Substitutions in a nanobody directed at a Micrococcales cupin domain-containing protein

Target sequence: MLQATTIILEHTSIPPEQVVEGSPTTGLAVLVEGTPEIGVWEHTPGVSTDIEVDELHVVLAGDATLEIEGHETLYLVPGAIVRLTTGMRTTWTVRETLRKLYVA

Starting nanobody sequence: DVQLVESGGGLVQPGGSLRLSCAASGFTFSDYSMGWFRQAPGKEREFIGAISRSGDVTYYAVSEKGRFTISRDNSKNTLYLQMNSLRPEDTAVYYCAAAKVAKPTSLRQYPGYWGQGTLVTVSS

The predicted pose of the binder on its target:
């Protein structure tokens, strides 16, 4: 049994060209390898950009705004479920460390 | 044993083209995002780009696009880098990298395995 809300994640810096504001870091733990990959991801406060792959995630903790080019802006709080699709260009504005469980 | 072996490097004239290959073994290739980095003499290793496990998503360093194209053939366990319009500034050792992550941007943050490199020299 694993506890997605409390697993310790090893953080690393986000590449500067993906950082819009602050000095956020991300943490990642891959729990199930392969296709699908299942993992826990988190992002500390700050603003970053990304390019997505097919993914379903549930927000476990935090407070953030997710902007997706060509789509309505999403407000992420615990319990939010989001589907992302390949090629989406995203901007993550994180106010409180955002943690998600994802399937990709 | 995980192995990544780059090939296709060499001497090319400015304006020329070159295709690098990276042959992978020792892991299930289609479970890995793959990427290319380079290191010019006296400089830090520089990210070029990465490609998702299926090849559906490519992510390139911001500076410039259109000269380099990353592709993969999962049936041949091979990653490719097509380089066009080469300049002397592209002279470097080019490295293949692999990471067991879904997103190409995660490979840039968390490269797992590296190849030995292949030298590309762009000179008149």
């Amino acid at each position: 049994m694993l506890q997605a809300t409390t697993i310790i994640l090893e953080h690393t810096s986000i590449p500067p060209e993906q950082v819009v504001e602050g000095s956020p870091t991300t943490g990642l733990a891959v729990l199930v390898e392969g296709t699908p990959e299942i993992g826990v991801w988190e992002h500390t406060p700050g603003v970053s950009t990304d390019i997505e792959v097919d993914e379903l995630h549930v927000v476990l903790a935090g407070d953030a705004t997710l902007e997706i080019e060509g789509h309505e802006t999403l407000y992420l709080v615990p319990g939010a479920i989001v589907r992302l699709t390949t090629g989406m260009r995203t901007t993550w504005t994180v106010r409180e460390t955002l943690r998600k469980l994802y399937v990709a | 044993d995980v192995q990544l072996v780059e090939s296709g490097g060499g001497l090319v004239q400015p304006g020329g083209s070159l295709r690098l290959s990276c042959a992978a073994s020792g892991f299930t290739f289609s479970d890995y995002s793959m990427g290319w980095f380079r290191q010019a003499p006296g400089k830090e290793r520089e990210f070029i780009g990465a490609i998702s496990r299926s090849g559906d998503v490519t992510y390139y360093a911001v500076s410039e696009k259109g000269r380099f194209t990353i592709s993969r053939d999962n049936s041949k366990n091979t990653l490719y880098l097509q380089m066009n319009s080469l300049r002397p500034e592209d002279t470097a050792v080019y490295y293949c990298a692999a990471a067991k992550v879904a997103k190409p941007t995660s490979l840039r943050q968390y490269p797992g395995y590296w190849g030995q490199g292949t030298l590309v020299t762009v000179s008149s």

The site on the cupin domain-containing protein was rich in acidic residues. Binder R53, K100 and R108 formed salt bridges with target E37, E33 and E17, respectively, and binder K103 paired with target D50 and E52. Numbering is sequential along each chain, and changes always refer to the binder. All structures and outcomes were computed, without experimental confirmation. Each variant was made from, and compared with, the best design so far, called the parent.

Introducing Y59N in CDR2 and A102M in CDR3 greatly decreased predicted affinity. In the parent, Y59 hydrogen-bonded to target E17 and Q18, and the A102 backbone to target E37. The variant could not be placed reliably. Asparagine may have been too short or methionine too bulky, but the effects were not separated.

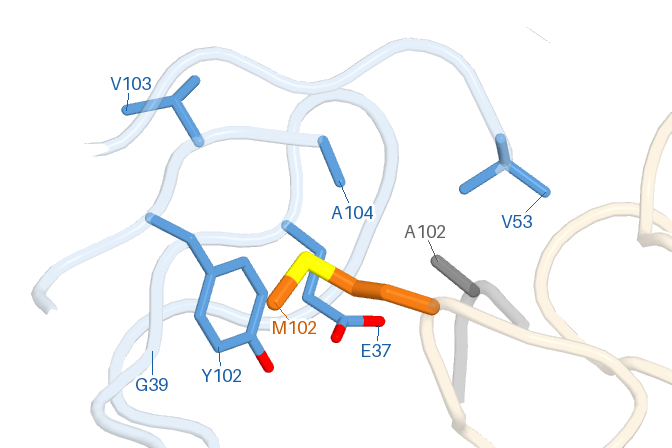
A102M overlaid on the parent's pose near target E37, V53 and Y102, with the old side chain gray, the new one orange and target residues blue. Only one of the repeated predictions is pictured each time, with dashes for its possible hydrogen bonds; the text follows the consensus of the predictions, so the two can differ.

The variant with D31S in CDR1 and Y110Q in CDR3 was predicted to be a worse binder. D31 had rested against target G34, whereas serine made no lasting contact. Y110 had packed against target T12, whereas glutamine only grazed target L28, A29 and V30. The salt bridge from binder K100 and hydrogen bonds from R53 and Q109 to the target backbone were also lost, so the cost may have been partly indirect.

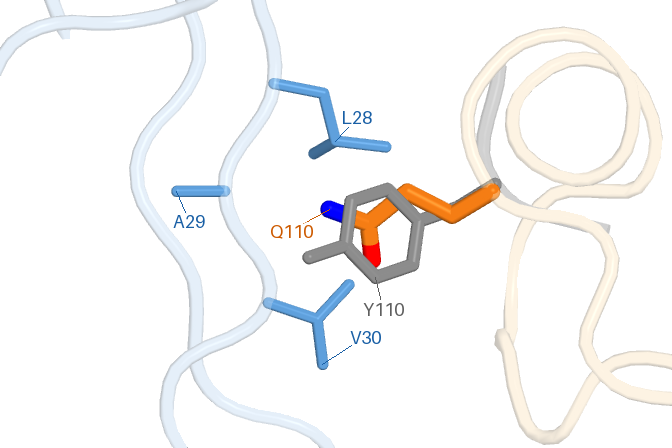
Y110Q near target L28, A29 and V30, with the parent overlaid on the variant's pose.

With Y59F alone, engagement with the target was expected to be impaired. The ring still lay against target Q18, but removing the hydroxyl eliminated the hydrogen bonds to target E17 and Q18, a plausible cost in this parent. Binder R53 also lost its bond to the target A104 backbone, and K103 its contact with target V53.

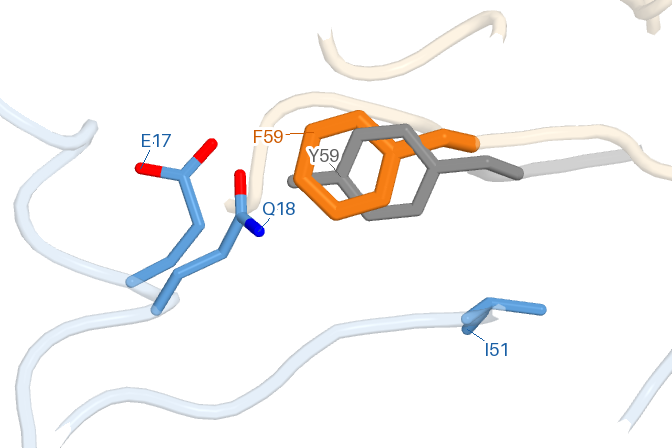
Y59F beside target E17, Q18 and I51.

Introducing V101Y and T105H into CDR3 sharply lowered predicted affinity. V101 had only brushed target L28 and E37, while T105 lay against target Q18 and hydrogen-bonded to target D50. No dependable pose emerged. Two rings in place of small branched side chains may have crowded the loop.

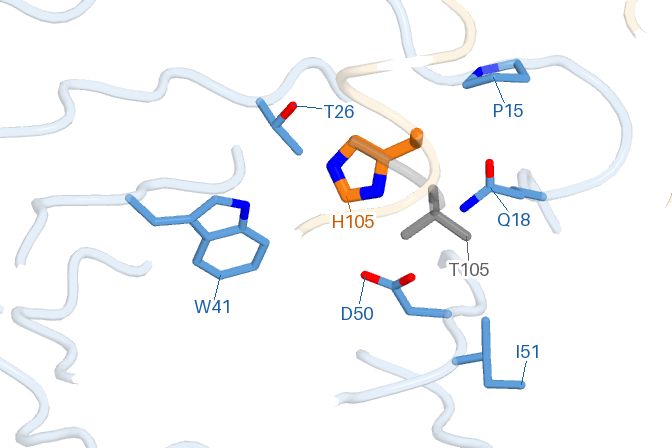
T105H overlaid on the parent's pose near target Q18, W41 and D50.

The CDR3 pair K100R and R108Q was predicted to be roughly neutral. Arginine at 100 kept the salt bridge to target E33. Glutamine at 108 stayed against target P15 and replaced the salt bridge to target E17 with a hydrogen bond, suggesting that this position did not need a charge. The parent was retained.

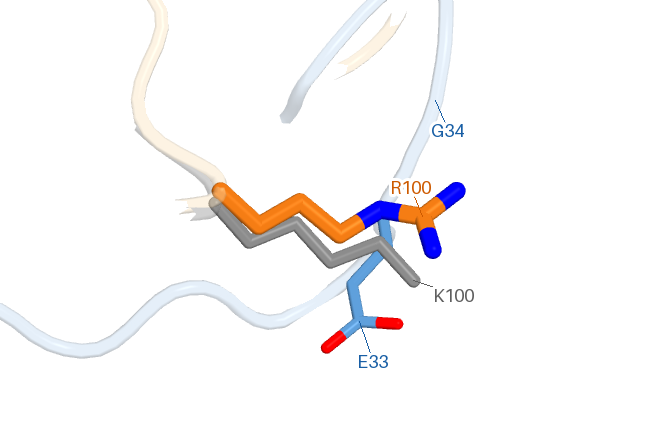
K100R beside target E33 and G34.

With V101N, modelled engagement was severely impaired. Valine's marginal contacts with target L28 and E37 did not explain so large a loss, and the variant had no reliable pose. A branched hydrophobic residue here may help to shape CDR3.

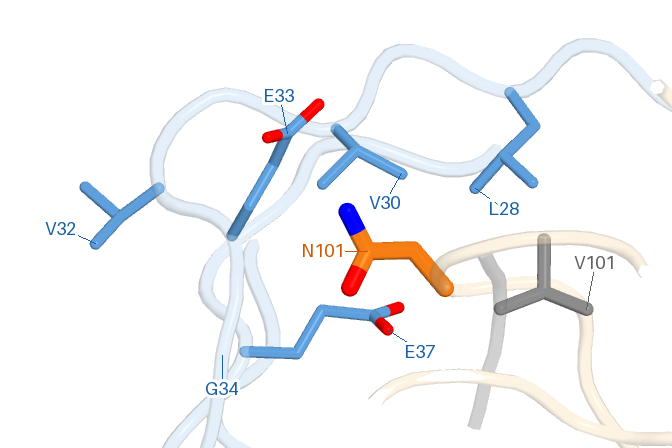
V101N overlaid on the parent's pose near target L28, V30 and E37.

Introducing P104G and R108N into CDR3 greatly reduced computed affinity. P104 had lightly touched target V53, and R108 had engaged target P15 and E17. The new binding mode was uncertain. Glycine could have loosened a loop stiffened by proline, or asparagine could have fallen short of target E17.

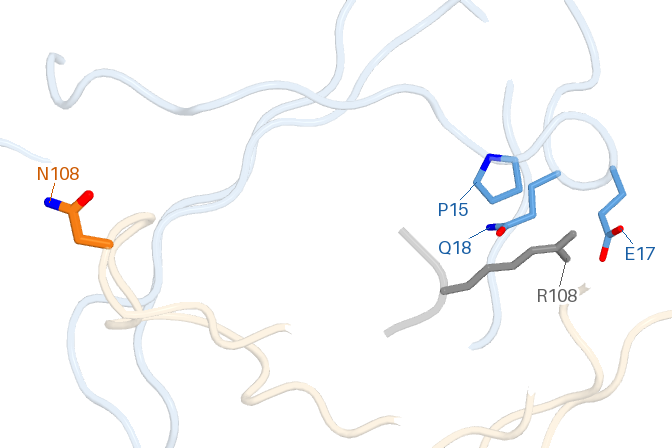
R108N overlaid on the parent's pose near target P15, E17 and Q18.

The variant carrying T105V and Y110F was predicted to be a much worse binder. Each change removed a hydroxyl, from a threonine bonded to target D50 and a tyrosine resting on target T12. Valine cannot donate that side-chain hydrogen bond, a possible cause, although the changes came together and gave no trustworthy pose.

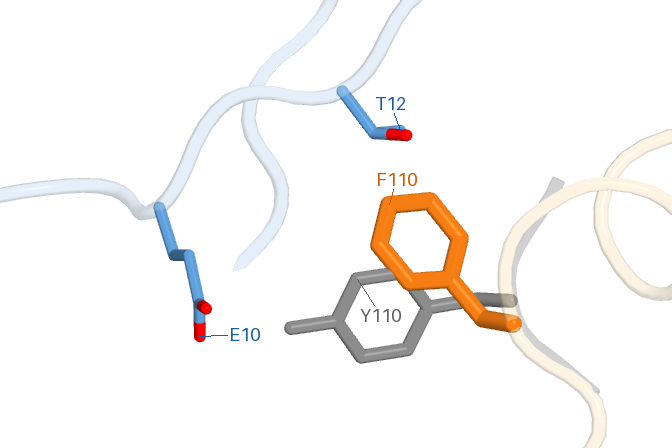
Y110F overlaid on the parent's pose near target E10 and T12.

With S52T and D56Y in CDR2, engagement was expected to be strongly impaired. The original residues only skimmed target V53 and T86, respectively, and the variant could not be positioned with confidence. Both changes added bulk, but the contacts offered no clear explanation.

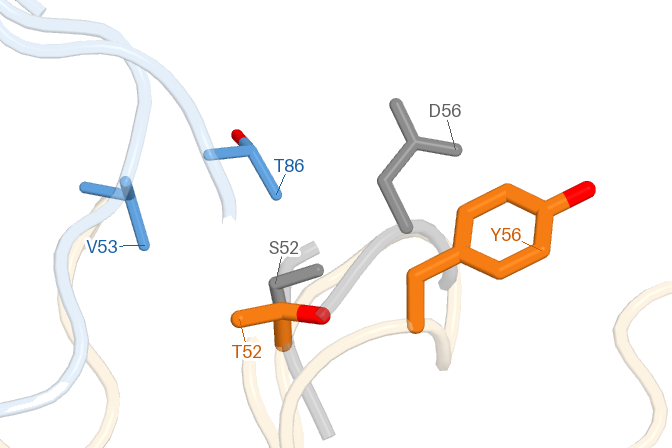
D56Y and S52T beside target V53 and T86.

Introducing D31T, Y59F and S106L, one in each CDR, increased predicted affinity. T31 gave up the contact with target G34, and F59 again lay against target Q18 without tyrosine's hydrogen bonds. Whereas S106 had made no stable contact, leucine just reached target L28 and W41, and binder K103 gained packing against target D50. Since Y59F alone had been unfavorable, leucine's approach to this hydrophobic patch was a plausible source of the gain, though not tested alone. All three changes were carried forward.

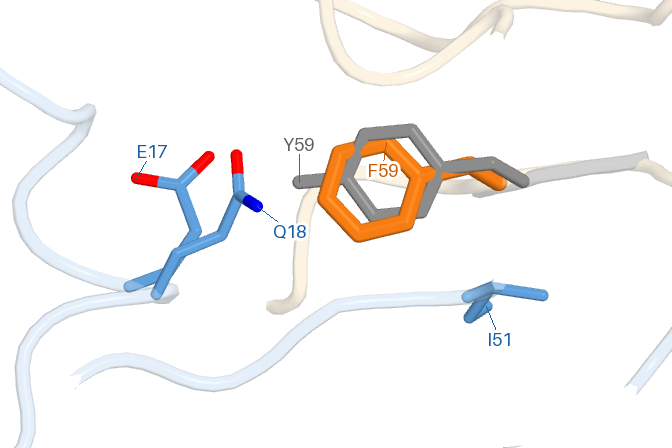
Y59F with target E17, Q18 and I51.

The CDR3 combination K103R, L106I and Q109L gave a far worse predicted binder. In the parent, K103 paired with target D50 and E52, L106 grazed target L28 and W41, and Q109 hydrogen-bonded to target T12, T26 and the S13 backbone. No reliable pose was obtained. Leucine could not reproduce glutamine's side-chain bonds, but the altered shapes at 103 and 106 may also have mattered.

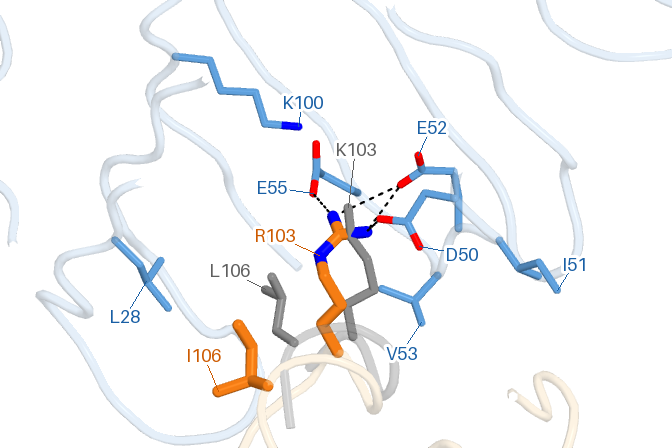
K103R and L106I near target L28, D50 and E52.

With Y110F alone, predicted engagement was enhanced. In this parent, Y110 touched target L28 and hydrogen-bonded to target T26 and the backbone of T26 and L28. Phenylalanine instead lay across target T26, G27 and L28, while neighboring binder Q109 gained a bond to the target T12 backbone and contact with target I14. A nonpolar ring apparently fitted this strand better. The change was kept, and its earlier result alongside T105V probably reflected that partner or the different parent.

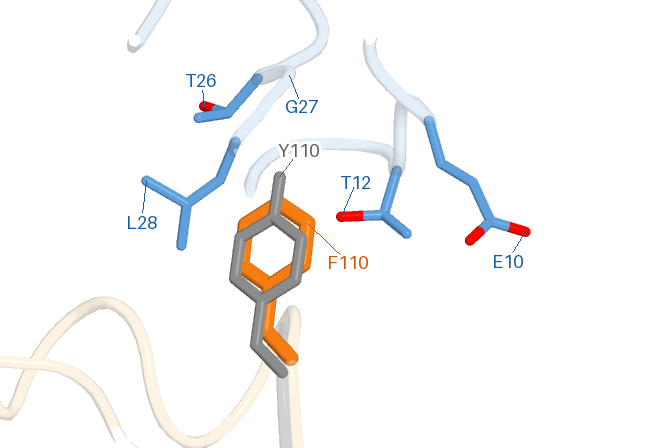
Y110F near target T12, T26, G27 and L28.

Introducing K100R by itself left predicted affinity essentially unchanged. Both side chains lay against target E33 and formed a salt bridge with it, again suggesting that either positive residue served. Lysine was retained.

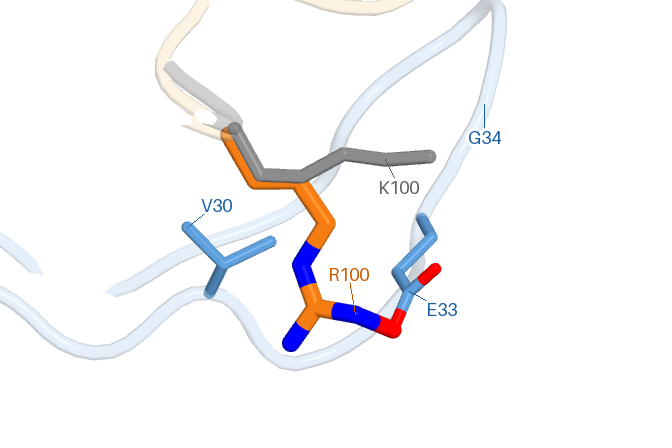
K100R near target V30, E33 and G34.

The variant with K103Y, R108Y and F110D was predicted to bind far more weakly. It removed the charges paired with target D50, E52 and E17, and replaced the ring on target T26 to L28 with a carboxylate. Its pose was unresolved, but so negative a shift in charge would be expected to suit this acidic site poorly.

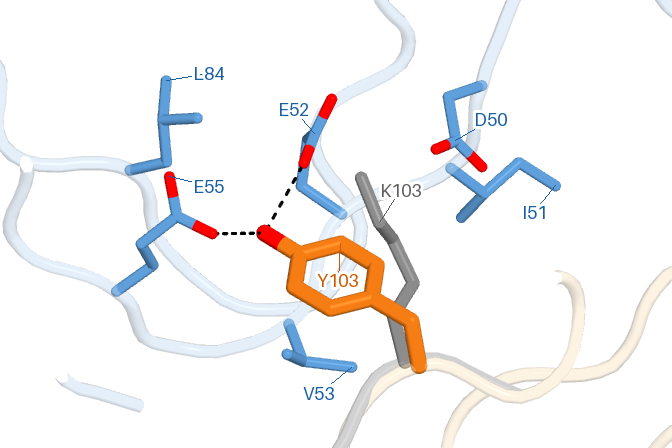
K103Y near target D50, E52 and E55.

With V57I in CDR2 and T105G and Q109E in CDR3, modelled engagement was greatly impaired. V57 had rested on target T86, T105 had bonded to target D50, and Q109 to target T12, S13 and T26. No convincing complex formed. Glycine lacks the hydroxyl and glutamate the amide donor, so lost hydrogen bonds may have contributed.

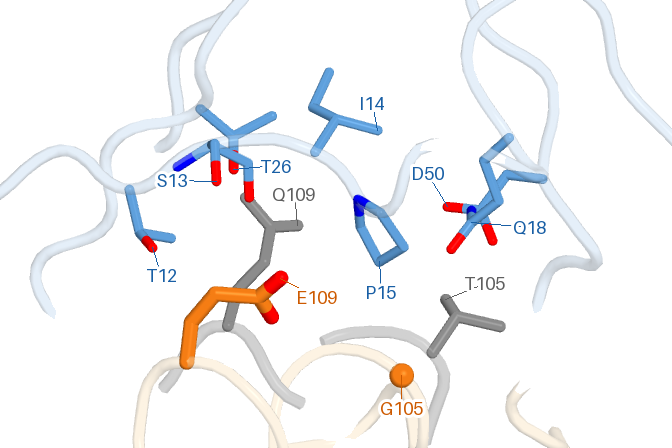
Q109E and T105G near target T12, S13, T26 and D50.

Introducing P104L decreased predicted affinity. Proline had brushed target V53, whereas leucine found no consistent partner. Binder K100 lost its salt bridge to target E33, although binder Y32 gained a hydrogen bond to that residue, and T31 and T105 gained packing. Proline may therefore have mattered mainly for loop geometry.

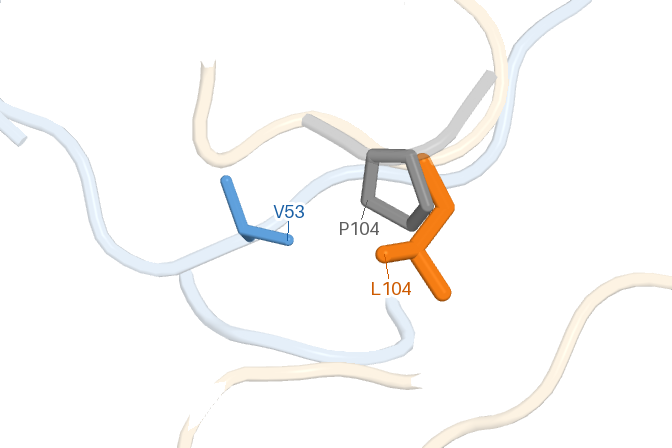
P104L beside target V53.

The variant with V101I and R108Q was predicted to be a better binder. Isoleucine, like valine, only grazed target L28 and E37. Glutamine stayed against target P15 and traded the salt bridge with target E17 for a hydrogen bond, while binder Q109 gained contact with target S13. R108Q had earlier been part of a neutral pair, hinting at a role for isoleucine, but neither change was isolated and the contacts explained little. Both were carried forward.

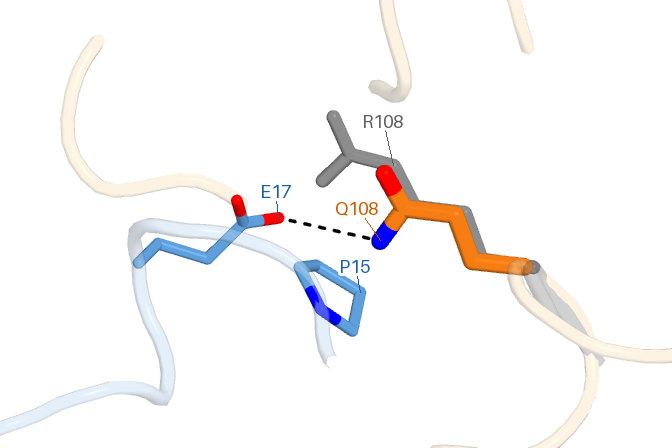
R108Q beside target P15 and E17.

With L106I, engagement was expected to be severely impaired. Leucine packed against target L28 in this parent, whereas isoleucine only skimmed target T26, L28 and W41, and binder Q109 lost its hydrogen bond to target T26. Because the two residues are isomers, the loss pointed to shape, with branching next to the backbone apparently fitting poorly.

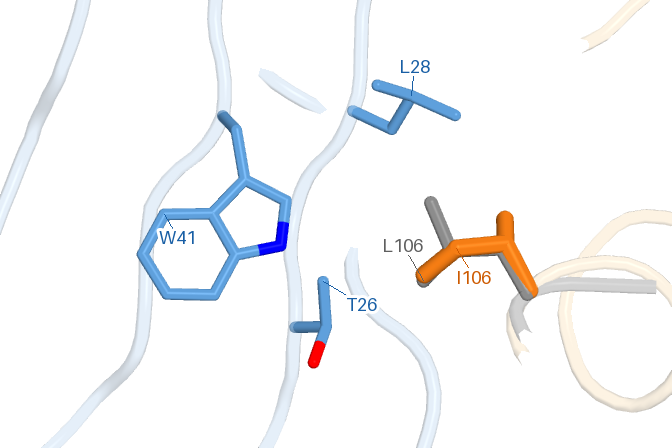
L106I near target T26, L28 and W41.

Introducing A102R and Q108Y greatly decreased predicted affinity. In place of alanine's backbone bond to target E37, arginine formed salt bridges with target E37 and E55, bonded to the target D54 backbone and packed more widely. Tyrosine lay against target I14 and P15 but lost the bond to target E17. Binder R53 also lost its bond to target G34, and binder D56 and K100 their packing on target T86 and E33. The new contacts may have come at the expense of the surrounding fit.

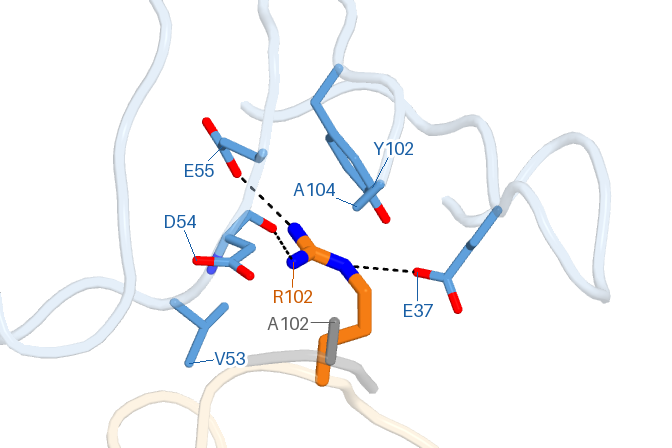
A102R near target E37, D54 and E55.

The best design combined D31T, Y59F, V101I, S106L, R108Q and Y110F, and was predicted to bind far better than the starting nanobody.

Final sequence: DVQLVESGGGLVQPGGSLRLSCAASGFTFSTYSMGWFRQAPGKEREFIGAISRSGDVTFYAVSEKGRFTISRDNSKNTLYLQMNSLRPEDTAVYYCAAAKIAKPTLLQQFPGYWGQGTLVTVSS

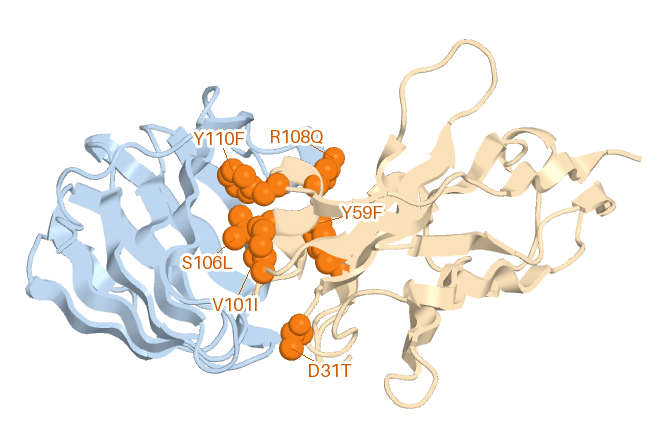
The whole final complex, with the target pale blue, the binder pale orange and side chains that differ from the start as orange spheres.

Overall, the predictions favored a binder that met the target's acidic residues with well-placed positive charges: R53 at target E37, lysine or arginine at binder position 100 facing target E33, and K103 at target D50 and E52. They also favored hydrogen-bond donors, with T105 at target D50, Q109 along target T12, S13 and T26, and glutamine sufficing at 108 for target E17. Around target L28, they preferred nonpolar side chains of particular shapes, namely leucine at 106, phenylalanine at 110 and isoleucine or valine at 101, in a loop retaining A102 and P104. They disfavored asparagine at 101, leucine at 104, isoleucine at 106 and Y59F on its own. Bulky residues at 102 and replacements of K103, T105 or Q109 also appeared best avoided, although that evidence came only from combined changes.